The target, a DUF4286 domain-containing protein from Porphyromonas: MDKYIYNITFHVSKAVSKEVLEYIKTSLIPIWNGYSHWDTPRLMRVHTPQEDVEAFALQYEVKSIDRLSEFNEHTDKALLLLLDAYPQKVMPFSVLMQEEVWDA

The starting nanobody: QVQLQESGGGLVQAGGSLRLSCAASAALSSLLGVGWYRQAPGKERAAAAAAFRSGNTFAADSVKGRFTISRDNAKNTVYLQMNSLKPEDTAVYYCAALVRDGIWTNYWGQGTQVTVSS

In silico complex, binder last:
Amino acid sequence: MDKYIYNITFHVSKAVSKEVLEYIKTSLIPIWNGYSHWDTPRLMRVHTPQEDVEAFALQYEVKSIDRLSEFNEHTDKALLLLLDAYPQKVMPFSVLMQEEVWDA
Amino acid sequence: QVQLQESGGGLVQAGGSLRLSCAASAALSSLLGVGWYRQAPGKERAAAAAAFRSGNTFAADSVKGRFTISRDNAKNTVYLQMNSLKPEDTAVYYCAALVRDGIWTNYWGQGTQVTVSS
Repeated sequence: MDKYIYNITFHVSKAVSKEVLEYIKTSLIPIWNGYSHWDTPRLMRVHTPQEDVEAFALQYEVKSIDRLSEFNEHTDKALLLLLDAYPQKVMPFSVLMQEEVWDA
Repeated sequence: QVQLQESGGGLVQAGGSLRLSCAASAALSSLLGVGWYRQAPGKERAAAAAAFRSGNTFAADSVKGRFTISRDNAKNTVYLQMNSLKPEDTAVYYCAALVRDGIWTNYWGQGTQVTVSS
């Protein structure tokens, strides 16, 4: 079966990176976990050579690729609240990925 | 689905200015935001600046005060005004838009080269 991963990476000004990380853990993730067609969140610090930001990647395993449009109410509100809570400090980047299989 | 086209790159001497443009094939109001990443030779892509639909912006500390981002909704175009350019600003500049394609997803332009000579 095809496995899809939604990844959103938050580039965050270093001055507020601890606060933003805590917001992601305590405010964003609980809301996003309410969406029934994905699960298995992973939150990672991205080791980036860019010295003036920190980066945090949040990934979800997507259970039903055909239902992503139903996600909008969960993702839009929580994401917009994060951006407005930390004005000028956060730049999100997101991508939908599909696992590729190979002989290992 | 959304296409982005960058323009305005080139060669400029240190202390000079350039204005980059990113024209979107969709209304800017339909995008959460449009931003700029840059990739210097031998380095990974770095976040530089973004403008969001709400009027909020982002700028990395290395470009704050020198780079200004603005939007022209009538032309579906985002501009990056780069002033007081330094050789360390030399990079390929990529426009990226956060587009709702089921879920918010980034789409990329082709990139435009900026070269700052000392």

The modelled site spanned target strands carrying Tyr6, His11 and Met91 to Ser94, a helical stretch from Asp76 to Leu83, and nearby loops. The nanobody met it with all three CDRs and part of its framework. Residues are numbered sequentially along each chain, not by an antibody scheme. All structures and binding changes were computed, and none was checked by measurement. The parent is always the best design up to that point.

## Design 1

With Gly35Lys, Gly102Tyr and Trp104Phe in place, the target was predicted to be engaged far worse than by the parent, and no reliable pose emerged. Both glycines, in CDR1 and CDR3, had only grazed the target. Trp104 had hydrogen-bonded to target Asp76, which a phenylalanine ring cannot do, but no single mutation could be blamed.

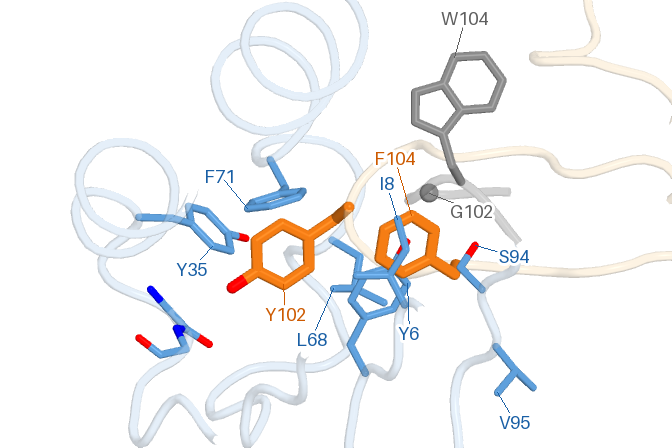
Trp104Phe and Gly102Tyr overlaid on the parent's pose near target Tyr6, Leu68 and Phe71, with old side chains gray, new ones orange and target residues blue. Each close-up shows one of several predicted models, with close polar atoms joined by dashes; a bond that most other predictions lack is treated as absent in the text.

## Design 2

Once the binder acquired Ile103Val, the modelled complex was more stable. This CDR3 residue kept its packing on target Tyr6, Trp38 and Phe71 and added Leu68, although binder Trp104 left target Leu79. The shorter branched side chain probably seated better in this aromatic cluster. It was carried forward.

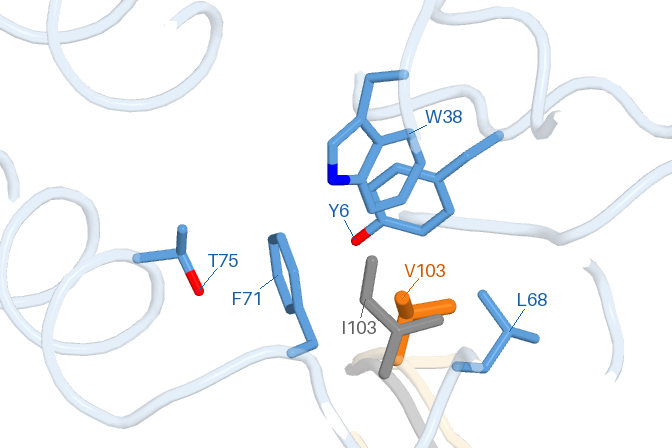
Ile103Val among target Tyr6, Trp38, Leu68 and Phe71.

## Design 3

Judged against the parent, the Phe58Lys variant's predicted hold was much looser, with no dependable pose. In CDR2, Phe58 had lain against target Lys89, Val90 and Met91. A flexible, charged chain was presumably a poor substitute for that flat, nonpolar ring.

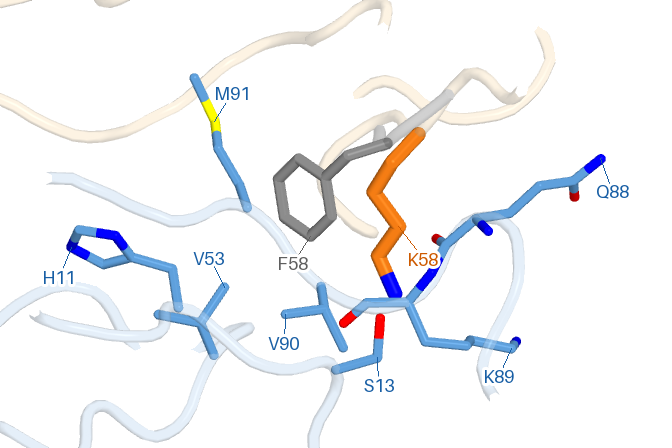
Phe58Lys superimposed on the parent's pose beside target Lys89, Val90 and Met91.

## Design 4

Val103Tyr appeared highly detrimental to predicted binding. Tyrosine still touched target Tyr6, Leu68 and Phe71 and reached Leu96, but lost Trp38. Extra packing by binder Leu32 and Arg100 did not compensate, suggesting that the ring was too large to sit where valine had.

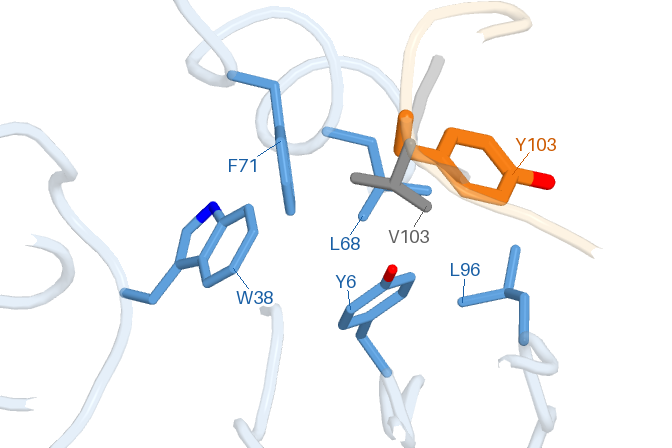
Val103Tyr with target Tyr6, Trp38, Leu68, Phe71 and Leu96.

## Design 5

The Asn106Tyr variant was predicted to bind far less tightly than the parent and could not be placed reliably. In CDR3, Asn106 had packed on target Phe93 and hydrogen-bonded to the Ser94 backbone through both main chain and side chain. A bulky ring may have obstructed this close approach.

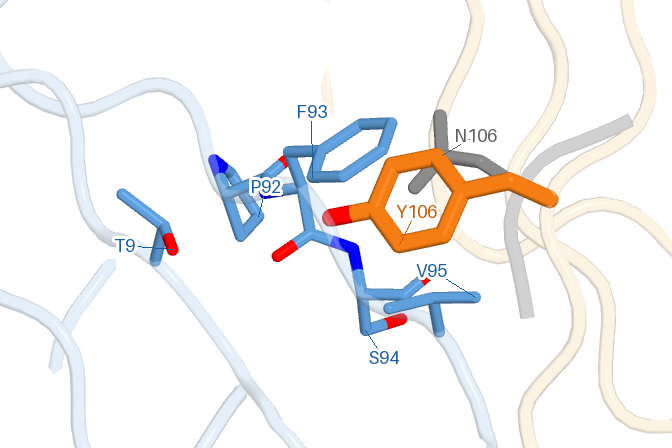
Asn106Tyr laid onto the parent's pose by target Phe93 and Ser94.

## Design 6

With Asn106Gly in place, the target was engaged better in the model. Glycine gave up the side-chain contacts but kept the backbone hydrogen bond to target Ser94. Binder Ala96 and Leu98 now packed on target Phe93, and Trp104 on target Phe71, so removing the side chain probably let its neighbours settle closer. This became the parent.

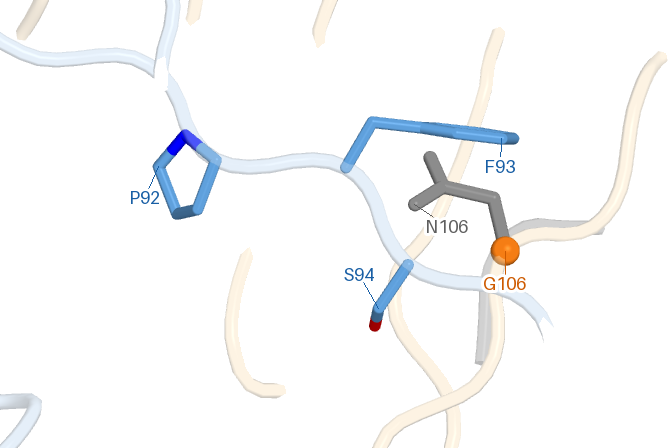
Asn106Gly next to target Pro92, Phe93 and Ser94.

## Design 7

Once the binder acquired Gly35Asp, Phe52Leu and Thr105Pro, the complex was expected to be far less stable, and its pose was unresolved. Binder Phe52 had covered target Leu83, Met91 and Pro92, while the other two positions made only glancing contact. Lost ring packing, a charge beside target Met91 or a stiffened CDR3 could each have contributed.

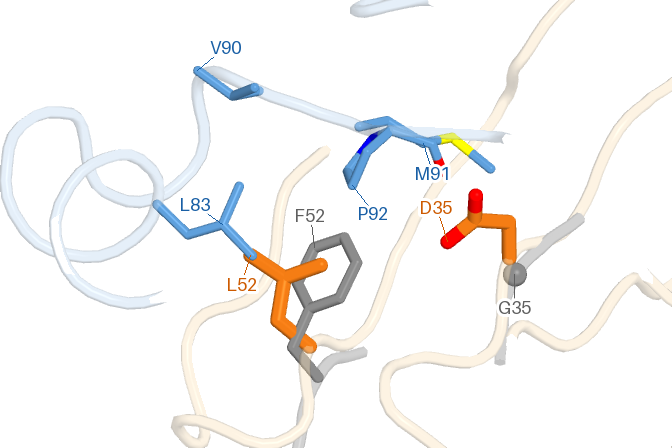
Phe52Leu and Gly35Asp overlaid on the parent's pose near target Leu83, Met91 and Pro92.

## Design 8

Against the parent, the Gly102Ser variant's computed hold was looser. Glycine had brushed target Leu68 and Phe71, whereas serine packed on Leu68. That contact did not explain the loss; the loop may have needed glycine's backbone freedom.

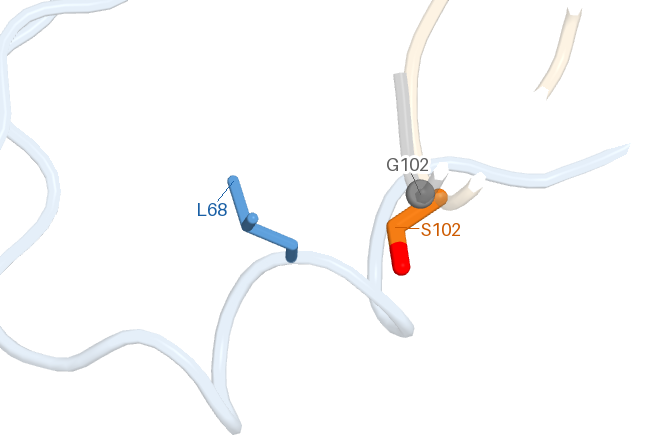
Gly102Ser beside target Leu68.

## Design 9

Together, Gly35Phe, Leu98Val and Gly106Arg appeared very harmful to predicted binding, leaving no trustworthy pose. Valine shortened a CDR3 side chain that had packed on target Pro92 and Phe93, and large residues replaced glycines facing target Met91 and Ser94. Crowding was plausible, though the effects were not separated.

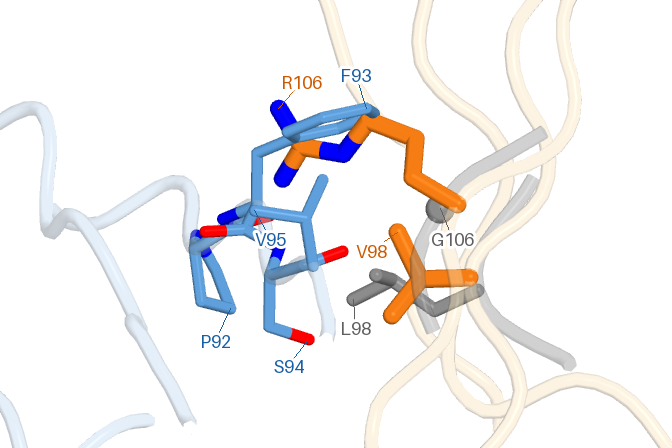
Gly106Arg and Leu98Val superimposed on the parent's pose along target Pro92 to Val95.

## Design 10

The Phe58Leu variant was computed to bind far less tightly than the parent, again without a reliable pose. Leucine, though nonpolar, failed as lysine had. The target's Lys89 to Met91 stretch therefore seemed to need the ring's broad, flat shape.

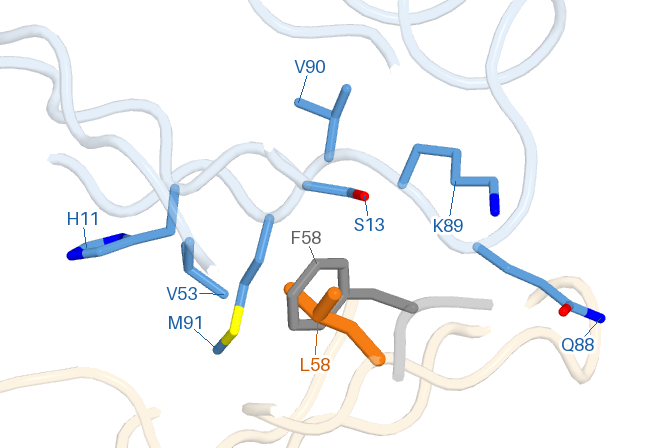
Phe58Leu with target Lys89, Val90 and Met91.

## Design 11

With Arg100Leu in place, predicted engagement was worse than the parent's. This CDR3 arginine had formed a salt bridge with target Asp76 and a hydrogen bond to the Phe71 backbone; leucine merely skimmed target Asn72. Binder Val103 also left target Tyr6 and Trp38, suggesting that arginine had helped position the loop.

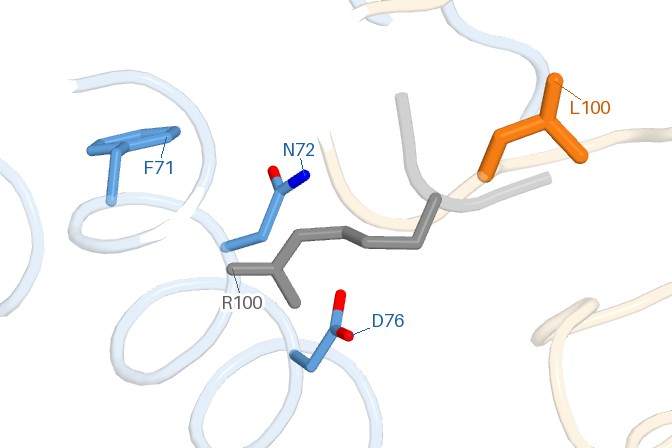
Arg100Leu near target Phe71, Asn72 and Asp76.

## Design 12

Once the binder acquired Tyr107Leu, the modelled complex was less stable. Tyrosine had only grazed target Phe93, and leucine made no steady contact. Amid other shifts, binder Leu98 left target Pro92 and Arg100 lost its bond to target Phe71, so Tyr107 may have supported CDR3 indirectly.

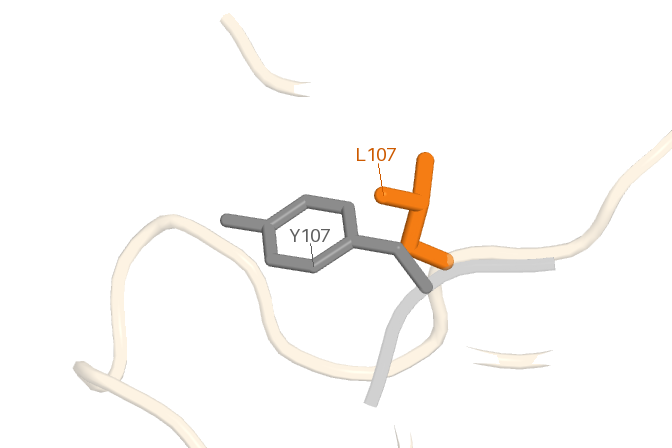
Tyr107Leu, with no target residue close enough to be drawn.

## Design 13

Judged against the parent, the variant with Phe52Gly, Phe58Tyr and Gly106Arg had a far looser predicted hold and no credible pose. It removed the ring covering target Leu83, Met91 and Pro92, added a hydroxyl to the ring beside target Val90, and put bulk against target Ser94. Whether Tyr58 alone would be tolerated remained open.

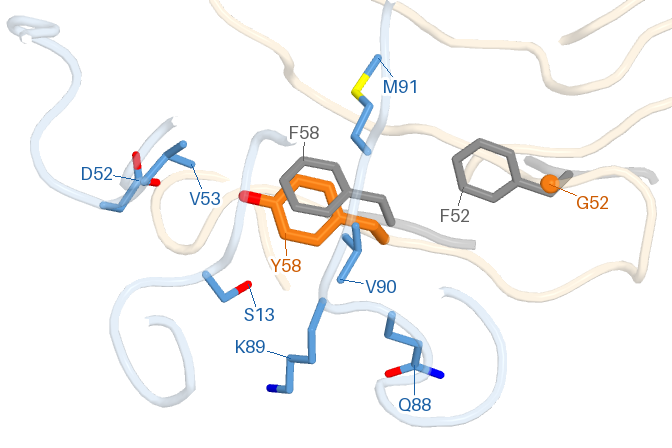
Phe58Tyr and Phe52Gly laid onto the parent's pose near target Lys89, Val90 and Met91.

## Design 14

Asn56Tyr appeared strongly detrimental to computed binding. In CDR2, asparagine had hydrogen-bonded to the backbone of target Leu83 and touched Pro87. Tyrosine packed on both and on target Gln88, but binder Tyr37, Ser54 and Val103 lost contacts with target Phe93, Asp84 and Trp38, respectively. The large ring may have shifted the whole binder.

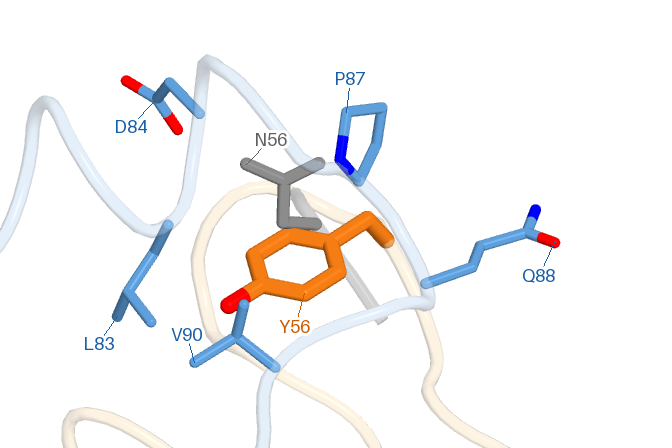
Asn56Tyr against target Leu83, Pro87 and Gln88.

## Design 15

The Leu32Arg variant was predicted to bind much less tightly than the parent. This CDR1 position traded packing on target Leu80 for a salt bridge with target Asp76, already paired with binder Arg100. A second charge there was apparently a poor exchange for nonpolar contact with the helix.

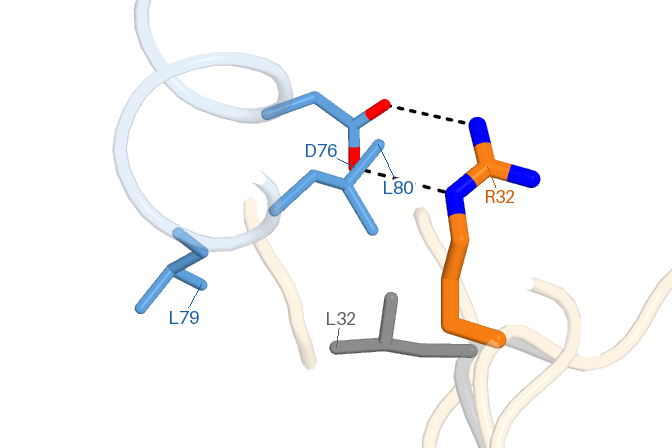
Leu32Arg beside target Asp76, Leu79 and Leu80.

## Design 16

With Ala59Gln, Arg100Ser and Val103Trp in place, the target was engaged far worse in the model. Position 59 remained peripheral, serine lost the salt bridge to target Asp76, and tryptophan packed on target Leu68 instead of Tyr6, Trp38 and Phe71. The last two changes echoed earlier single mutations, though their shares were unknown.

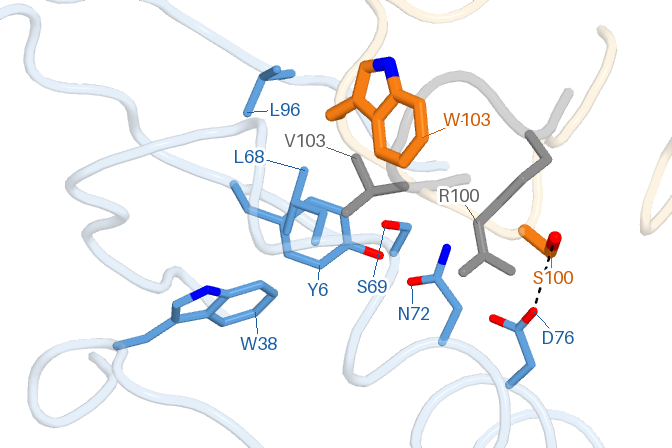
Val103Trp and Arg100Ser with target Tyr6, Trp38, Leu68 and Asp76.

## Design 17

Once the binder acquired Gly35Ser, Ser54Asn and Asn56Val, the complex was predicted to be more stable. Ser35 packed on target Met91, which glycine had only brushed. Asn54 exchanged a hydrogen bond to target Asp84 for one to the Leu80 backbone, and binder Arg53 also reached Leu80. Val56 gave up asparagine's hydrogen bond but packed on target Leu83, Asp84 and Pro87. Closer fit to the helix was a plausible cause, but no mutation could be credited alone. All three were carried forward.

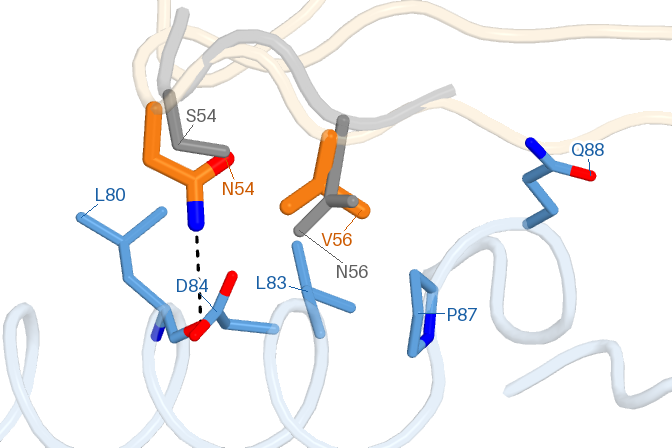
Asn56Val and Ser54Asn beside target Leu80, Leu83, Asp84 and Pro87.

## Design 18

Against the parent, the Leu32Phe variant's predicted hold was neither firmer nor looser. The ring kept contact with target Leu79 and Leu80 and added Leu83, while binder Arg53 lost its packing on Leu80 and Asn54 its hydrogen bond. Gains and losses may have cancelled, and leucine stayed.

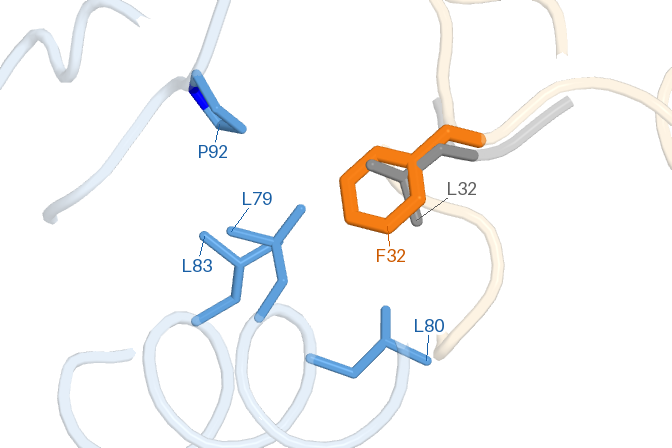
Leu32Phe against target Leu79, Leu80 and Leu83.

## The final design and the target's preferences

Design 17 was the best overall, with a confidently modelled interface and far better predicted binding than the start. It carried Gly35Ser, Ser54Asn, Asn56Val, Ile103Val and Asn106Gly.

Final sequence: QVQLQESGGGLVQAGGSLRLSCAASAALSSLLGVSWYRQAPGKERAAAAAAFRNGVTFAADSVKGRFTISRDNAKNTVYLQMNSLKPEDTAVYYCAALVRDGVWTGYWGQGTQVTVSS

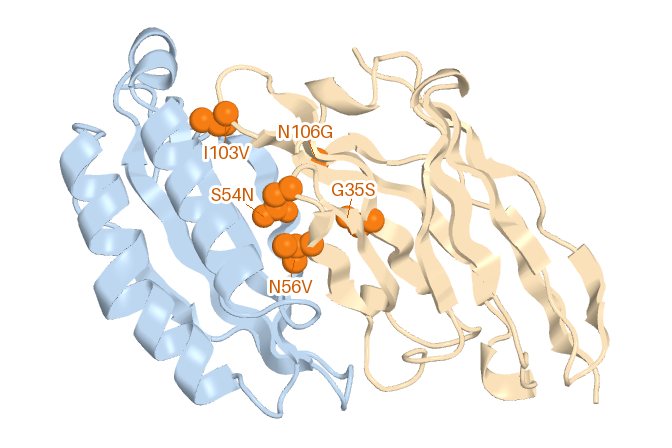
The whole final complex, with the target pale blue, the binder pale orange and side chains that differ from the start as orange spheres.

Along the target's Lys89 to Ser94 stretch, the predictions favored phenylalanine at binder position 58 and glycine at 106, which kept the backbone pairing with Ser94. In CDR3 they favored Arg100 opposite target Asp76, a compact Val103 against target Tyr6, Trp38 and Phe71, and retaining Gly102 and Tyr107. The target helix suited leucine or phenylalanine at binder position 32, while Ser35, Asn54 and Val56 were favored as a set. Binder Phe52, Leu98 and Trp104 also carried the interface but were never mutated alone, and the framework contacts went untested.

The predictions disfavored large rings at binder positions 56, 103 and 106, arginine at 32, and loss of Phe58 or Arg100. Bulky or charged residues at 35 were also suspect, though seen only in combinations. Several variants gained local contacts yet fared worse, so the predictions favored side chains that fitted without disturbing their neighbours.